Minibinder designs against Immunity protein 26 from Polyangium

The target is Immunity protein 26 of a polymorphic toxin system from Polyangium.

Target sequence: MRGRKDRIGNIIRIKIDDNTFAYGRVIDSGFLEFYDPKIAANESGDGWRELAGSKPIFTLSVHKSWKKNENWVVVGNEPRDVPAIPSQFMQNIADPSDIKIIDSAGQARPASIEEVQGIERLAVWEDNHVEDRLRDHLVGRPNVWVEQLKPKRPS

Starting binder sequence: MTVEEMKEDIKRQFEKVEGLAKKLGEEDLRKRAKRLAEDFLESEEPTLIEYYALTEALGRIYGKLEEIEREQRR

Computed backbone of the complex, before any changes:
């Protein structure tokens, strides 16, 4: 009857358009993984369970406002095989050659700009920006926030 | 890092960001930085990876403020 919306393993259905939904799973405090919105969870009953076994398209830290967003609804819970947060990178704005990869435990190591290509930047996403990213992914369009977060080449 | 150390460091980072945002009249960036920092400071058990995510977010806001400041100097 009373489950926290942010319980580990919770499957979140996200309304990204009038008739279109995407899905994610809470995998850690403040982190969700998200599944490809092109892969419909249209199976009768528990179709989202098969989505939770698929590779996520990205994993993000999301600002806690998502818990009050009416477009984001808990539809199930799959706590088995919840992965660790994938490693993500940081880049010092004052010194762009100072790049680090941060693992799920918060351990940091130096990295090159080549190593972090294709790795998620460690950021805090607004829930509506995640919706935008999911919509962009659905139609194959670049996402403005992803572009802003790409690693900058050192000068 | 202990929780106390993380929170003290986030306070210092936020004060730096807020100071520049106020100087430049960048109210939207100031509010975003404040919201992010307060949410972390109010958390009972913030994690180290959450601390790093916030540090990155505040650092990017500060970098954007510096860019705005340089453009105003033209």
């Amino acid at each position: 009857m009373r489950g926290r919306k942010d319980r580990i393993g919770n499957i979140i259905r996200i309304k990204i358009d009038d008739n279109t939904f995407a899905y994610g799973r809470v995998i850690d405090s403040g982190f969700l993984e998200f599944y490809d919105p092109k892969i419909a969870a249209n199976e009768s009953g528990d179709g989202w369970r098969e989505l939770a076994g698929s590779k996520p398209i990205f994993t993000l830290s999301v600002h806690k406002s998502w818990k009050k967003n009416e477009n984001w609804v808990v539809v199930g819970n799959e706590p088995r095989d919840v992965p660790a947060i994938p490693s993500q990178f940081m880049q010092n704005i004052a010194d762009p050659s100072d790049i680090k990869i941060i693992d799920s435990a918060g351990q940091a190591r130096p990295a090159s700009i080549e190593e972090v290509q294709g790795i998620e930047r460690l950021a805090v996403w607004e829930d509506n920006h995640v919706e935008d990213r999911l919509r962009d992914h659905l139609v194959g369009r670049p996402n403005v926030w992803v572009e802003q977060l790409k690693p900058k080449r050192p000068s | 890092m202990t929780v106390e150390e993380m929170k003290e460091d986030i306070k210092r980072q936020f004060e730096k960001v807020e100071g520049l945002a106020k100087k430049l009249g960048e109210e939207d960036l100031r509010k975003r930085a404040k919201r992010l920092a307060e949410d972390f400071l109010e958390s009972e058990e913030p994690t180290l990876i959450e601390y790093y995510a916030l540090t990155e977010a505040l650092g990017r806001i500060y970098g954007k403020l510096e860019e705005i400041e340089r453009e105003q100097r033209r």

All structures and binding effects described here come from computational prediction, not from laboratory measurement.

In the first design, changing binder Arg32 to Phe and Ala53 to Ser is predicted to weaken binding greatly. In the parent sequence, Arg32 on helix 2 hydrogen-bonds to the target's Val124 backbone and forms a salt bridge with its Glu126, while Ala53 on helix 3 rests against target Leu122. Phenylalanine can make neither polar interaction, but the variant has no reliable pose to confirm this explanation.

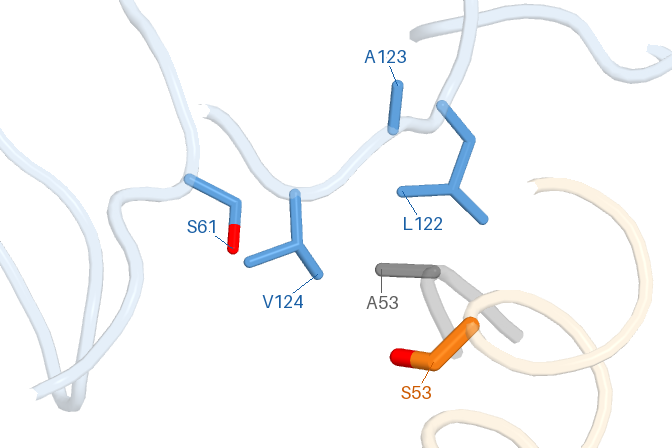
Ala53 to Ser near target Leu122 and Val124, with the old side chain gray, the new one orange and target residues blue. These views use one predicted model apiece and draw its polar contacts as dashes; the discussion ignores those that don't recur across predictions.

With Arg35 to Lys and Tyr52 to Thr, the modelled interaction suffers badly, and the binder's placement becomes uncertain. Arg35 on helix 2 engages target His63 and Glu126, and Tyr52 on helix 3 covers target Met90 and Gly106. Lysine keeps the charge, whereas threonine gives up the ring's broad packing surface, plausibly the greater loss.

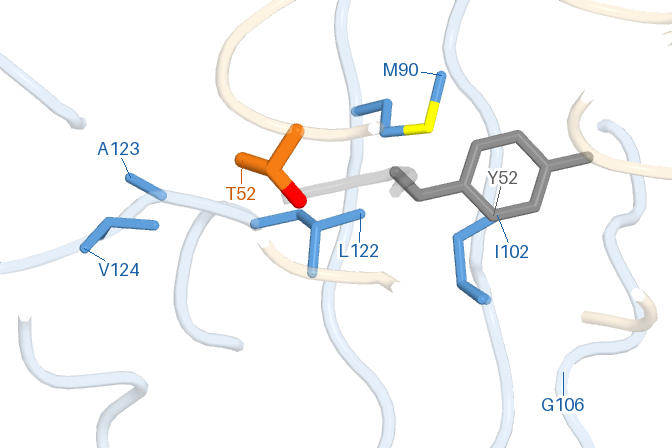
Tyr52 to Thr near target Met90, Ile102 and Gly106.

Bearing Arg35 to Lys and Glu56 to Tyr, the binder is predicted to bind much less strongly. Glu56 on helix 3 lies against target Met90 and Leu122, hydrogen-bonds to the Gln91 backbone and pairs with Arg121. A bulky, neutral ring cannot supply that salt bridge, although no dependable complex emerges to show its effect.

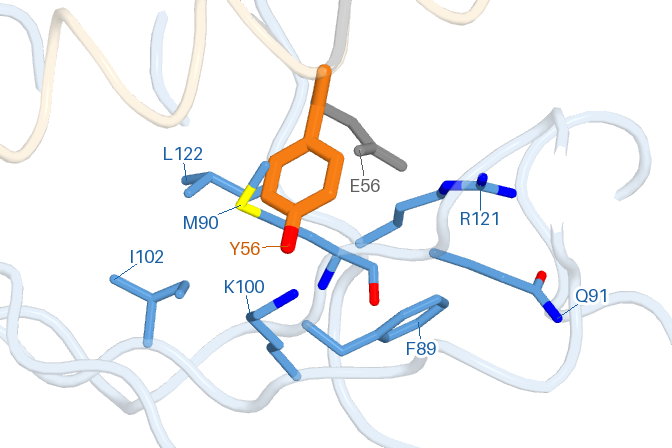
Glu56 to Tyr, overlaid on the parent's pose, near target Met90, Gln91 and Arg121.

Ile49 to Thr with Arg60 to Met, both on helix 3, is predicted to be far looser than the parent sequence. Ile49 touches target Phe31, Ile85 and Leu122, but the smaller, more polar threonine keeps only Phe31, and binder Tyr52 leaves target Gly106. Met60 preserves arginine's packing against target Ile93 and Leu149, so the underfilled hydrophobic patch seems the likelier cause.

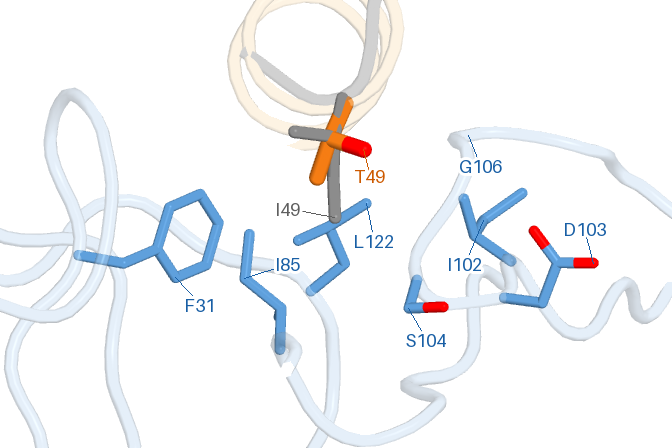
Ile49 to Thr near target Phe31, Ile85 and Leu122.

Glu56 to Asp with Arg60 to Gln probably impairs binding severely, according to the prediction. The shorter aspartate still pairs with target Arg121 but loses the Gln91 hydrogen bond and the packing against Met90 and Leu122. Gln60 removes a positive charge near Arg121, yet only grazes the target. Binder Tyr52 gains target Ile102, evidently without compensating.

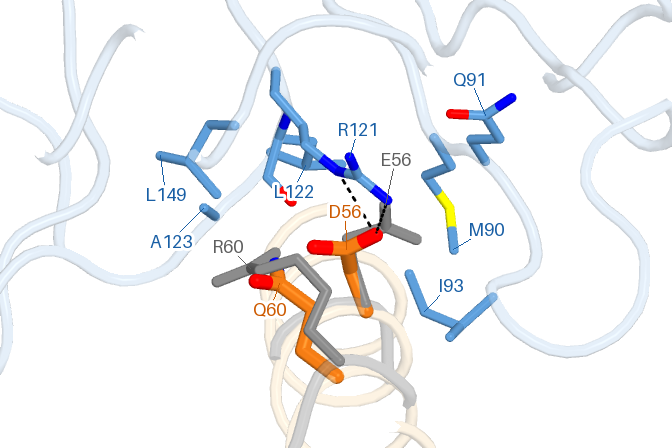
Glu56 to Asp and Arg60 to Gln near target Gln91, Arg121 and Leu149.

After Arg35 to Ser and Glu56 to Tyr, the computed affinity is much lower, and the binding mode is unresolved. Serine is probably too short to reach target His63 and cannot form a salt bridge with Glu126. With Tyr56 also removing the partner of target Arg121, either substitution could be responsible.

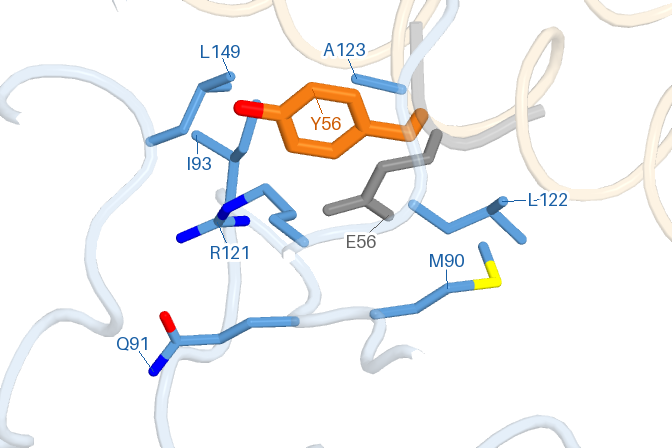
Glu56 to Tyr near target Met90, Arg121 and Leu122.

In the screen, Arg32 to Tyr with Glu56 to Asp is predicted to weaken binding sharply. Tyr32 hydrogen-bonds to target Glu126, but arginine's salt bridge and its bond to the Val124 backbone disappear. Asp56 again keeps only target Arg121, suggesting that charge alone cannot replace glutamate's reach. Binder Leu36 also leaves target Val124, and binder Tyr52 trades target Gly106 for Ile102.

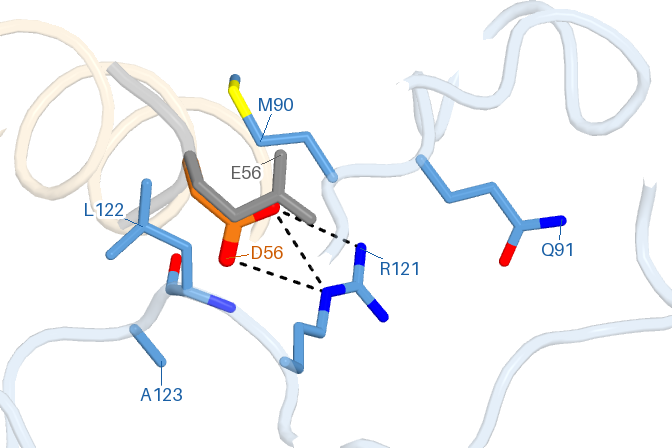
Glu56 to Asp near target Gln91, Arg121 and Leu122.

With Ile49 to Gln and Gly63 to Ile, the predicted interaction suffers heavily, leaving no trustworthy pose. Glutamine would bring a polar amide to the hydrophobic patch around target Phe31. Binder Gly63 on helix 3 only brushes target Ile93, and a branched side chain might crowd that spot. The effects cannot be separated.

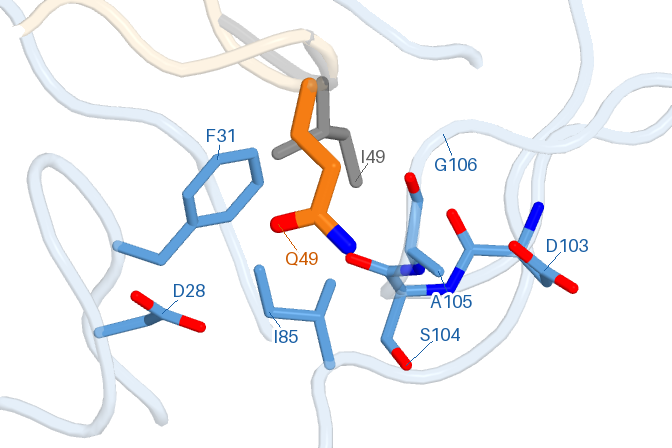
Ile49 to Gln, overlaid on the parent's pose, near target Phe31, Ile85 and Ser104.

Carrying Leu36 to Ala and Glu56 to Asp, the binder is expected to hold the target far less strongly. Leu36 on helix 2 normally leans on target Val124, and Glu56 on target Met90 and Leu122. Shortening both probably strips packing from both helices, though the complex is too uncertain to inspect.

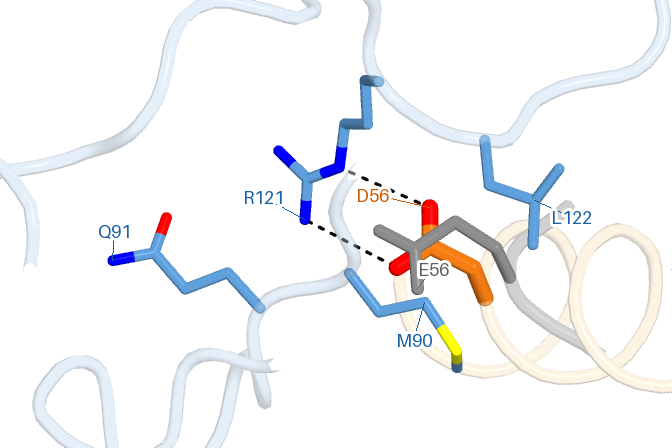
Glu56 to Asp near target Met90, Gln91 and Arg121.

Arg35 to Lys with Arg60 to Gln is predicted to be tighter than the parent sequence, and both substitutions are carried forward. Lys35 loses the hydrogen bond to target His63 but keeps that packing and the Glu126 salt bridge. Gln60 gives up target Ile93, retains Leu149 and may relieve repulsion from Arg121. Binder Tyr52 gains target Ile102, while binder Ile49 and Ala53 leave target Leu122. The earlier losses with Lys35 or Gln60 therefore probably came from the accompanying substitutions at 52 and 56.

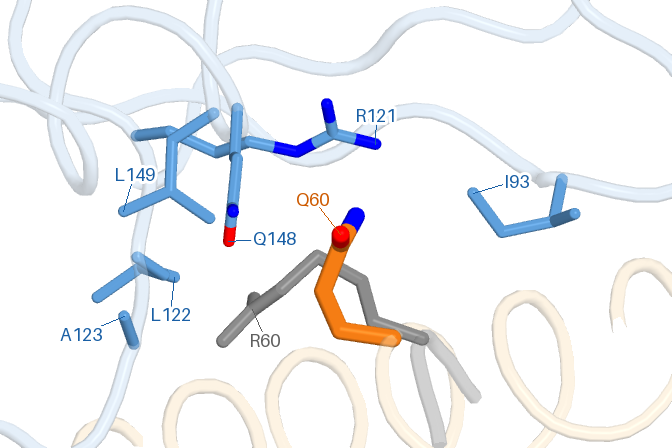
Arg60 to Gln near target Ile93, Arg121 and Leu149.

Asp39 to Tyr with Tyr52 to Val is expected to impair binding greatly, and the model cannot place the binder with confidence. Asp39 on helix 2 hydrogen-bonds to target His63 and pairs with Lys64, a charge match that tyrosine cannot offer. Valine, like threonine, is probably too small to span target Met90, Ile102 and Gly106.

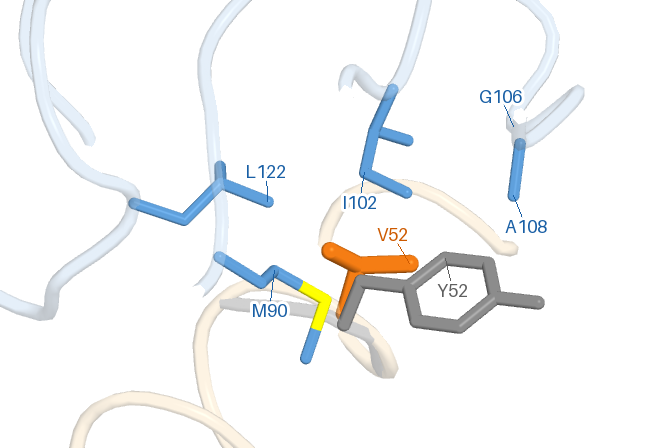
Tyr52 to Val, overlaid on the parent's pose, near target Met90, Ile102 and Gly106.

After Ile49 to Leu and Glu56 to Gln, the predicted affinity is lower. Leu49 keeps target Phe31 and Ile85 and adds Ile102, Ser104 and Leu122. Gln56 retains the target's Gln91 backbone, Met90 and Leu122 but loses Arg121, and binder Thr55 leaves Met90. The missing salt bridge plausibly outweighs the wider packing.

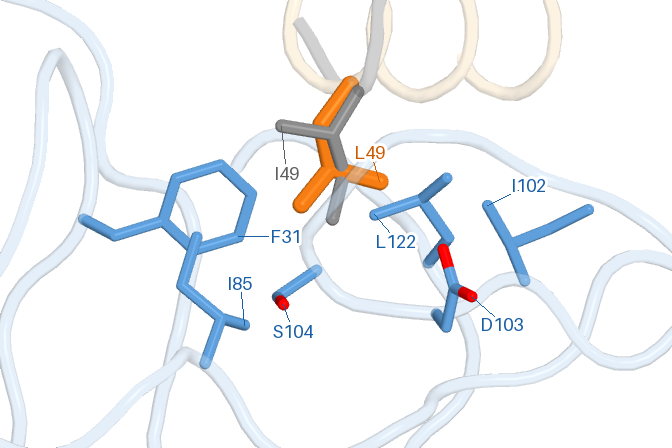
Ile49 to Leu near target Phe31, Ile102 and Ser104.

In the screen, Ile49 to Leu with Glu50 to Gly is predicted to weaken binding substantially. Leu49 again extends to target Ile102 and Leu122. Glu50 hydrogen-bonds to and rests on target Ser29, whereas glycine makes no lasting contact and may destabilize helix 3. Binder Glu56 also stops packing against target Arg121.

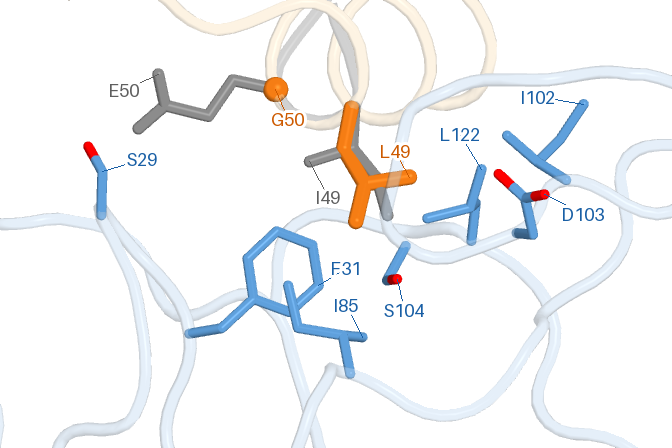
Ile49 to Leu and Glu50 to Gly near target Ser29, Phe31 and Ile85.

With Ala37 to Ser and Ile49 to Leu, the modelled interaction benefits, and this design becomes the parent sequence. Position 37 on helix 2 has no persistent target contact with either residue. Leu49 adds target Ser104 to Phe31 and Ile85, suggesting that its more distant branch point fits the patch better, although a contribution from Ser37 cannot be excluded.

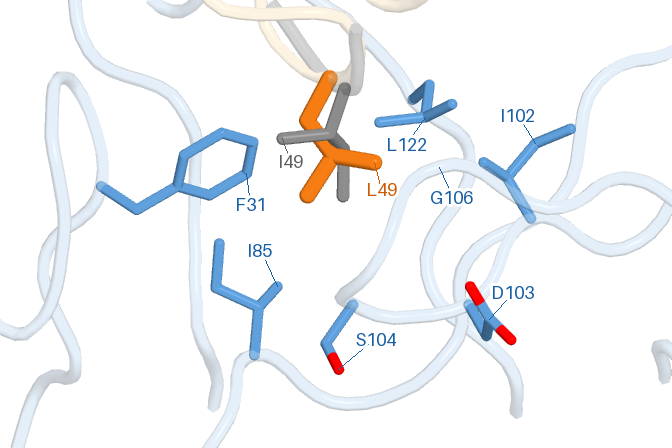
Ile49 to Leu near target Phe31, Ile85 and Ser104.

Bearing Gly19 to Ala in helix 1 and Glu45 to Asp in the loop before helix 3, the binder is predicted to bind much less strongly. Neither position steadily touches the target, before or after. Binder Glu56 loses its packing against target Arg121, but the contacts do not explain so large a drop.

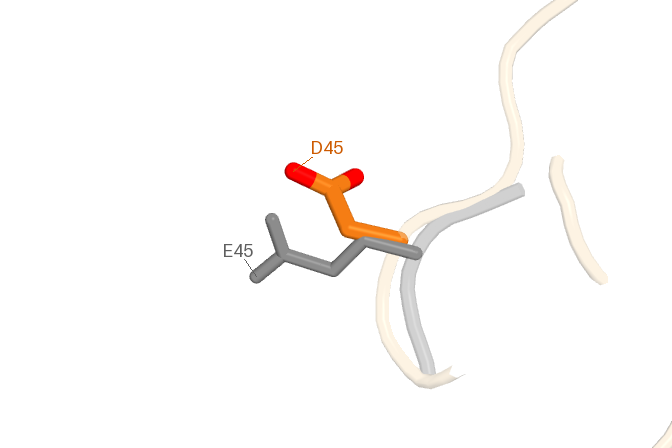
Glu45 to Asp, with no target residue close enough to be drawn.

Ser43 to Lys with Glu50 to Gln is computed to be tighter than the parent sequence, and both are kept. Loop position 43 stays without a stable target contact. Gln50 preserves glutamate's contacts with target Ser29 and adds a hydrogen bond to its backbone, perhaps because an amide can donate as well as accept. Binder Glu42 takes over the salt bridge to target Lys64 from Asp39, which also loses its hydrogen bond to target His63, and binder Leu49 reaches target Leu122. Neither substitution can be credited alone.

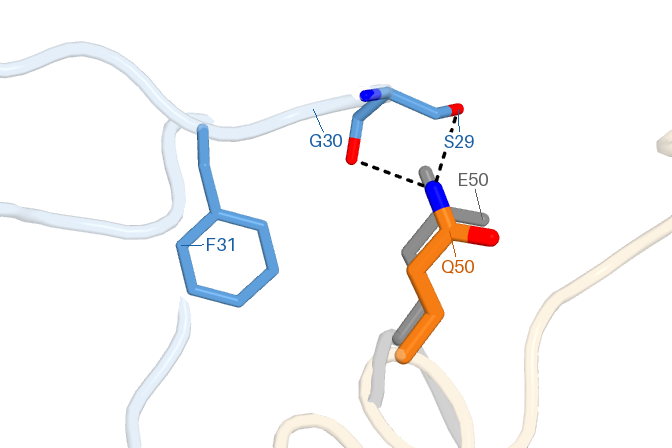
Glu50 to Gln near target Ser29, Gly30 and Phe31.

Arg32 to Gln with Glu56 to Ala probably impairs binding, the prediction indicates. Gln32 lets go of target Val124 and Glu126, while Ala56 only skims target Met90 and Leu122 and loses Gln91 and Arg121. Binder Ala53 and Ala57 pick up target Leu122 and Val124 respectively, apparently too little to replace the salt bridges.

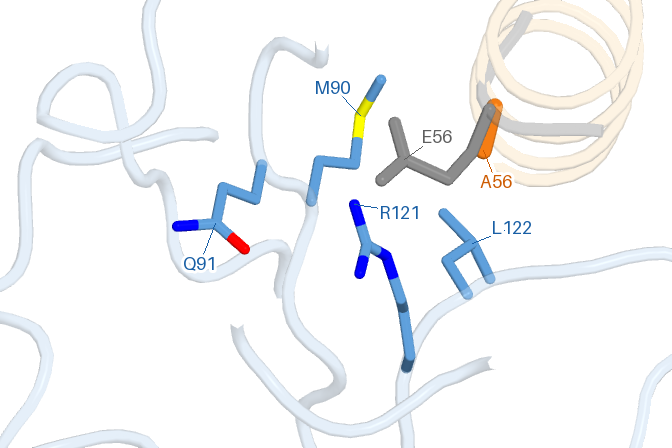
Glu56 to Ala near target Met90, Gln91, Arg121 and Leu122.

The best design carries Arg35 to Lys, Ala37 to Ser, Ser43 to Lys, Ile49 to Leu, Glu50 to Gln and Arg60 to Gln. It is predicted to bind far better than the starting binder, with a confidently modelled interface.

Final binder sequence: MTVEEMKEDIKRQFEKVEGLAKKLGEEDLRKRAKKLSEDFLEKEEPTLLQYYALTEALGQIYGKLEEIEREQRR

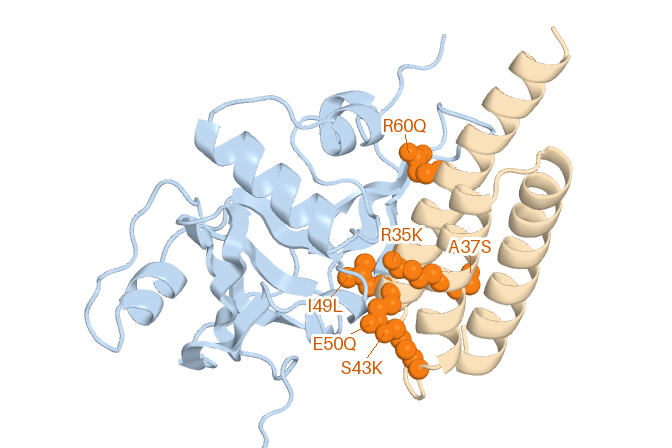
The whole final complex, with the target pale blue, the binder pale orange and side chains that differ from the start as orange spheres.

Since substitutions come in pairs, the preferences at single positions are inferences. On binder helix 3, the predictions favor leucine at 49 for the patch around target Phe31 and Ile85, and a large aromatic at 52 across Met90, Ile102 and Gly106. They favor glutamate at 56, which combines packing, a hydrogen bond to the target's Gln91 backbone and a salt bridge to Arg121. Neutral glutamine suits both 50, beside target Ser29, and 60, beside Leu149.

On helix 2, they favor arginine at 32 and lysine at 35 facing target Glu126, leucine at 36 against Val124, and an acidic residue at 39 or 42 near Lys64. They disfavor polar residues at 49, glycine at 50, small side chains at 52, shortening or neutralizing Glu56, and removing the charge at 32. Even conservative substitutions away from the interface can carry a large predicted cost.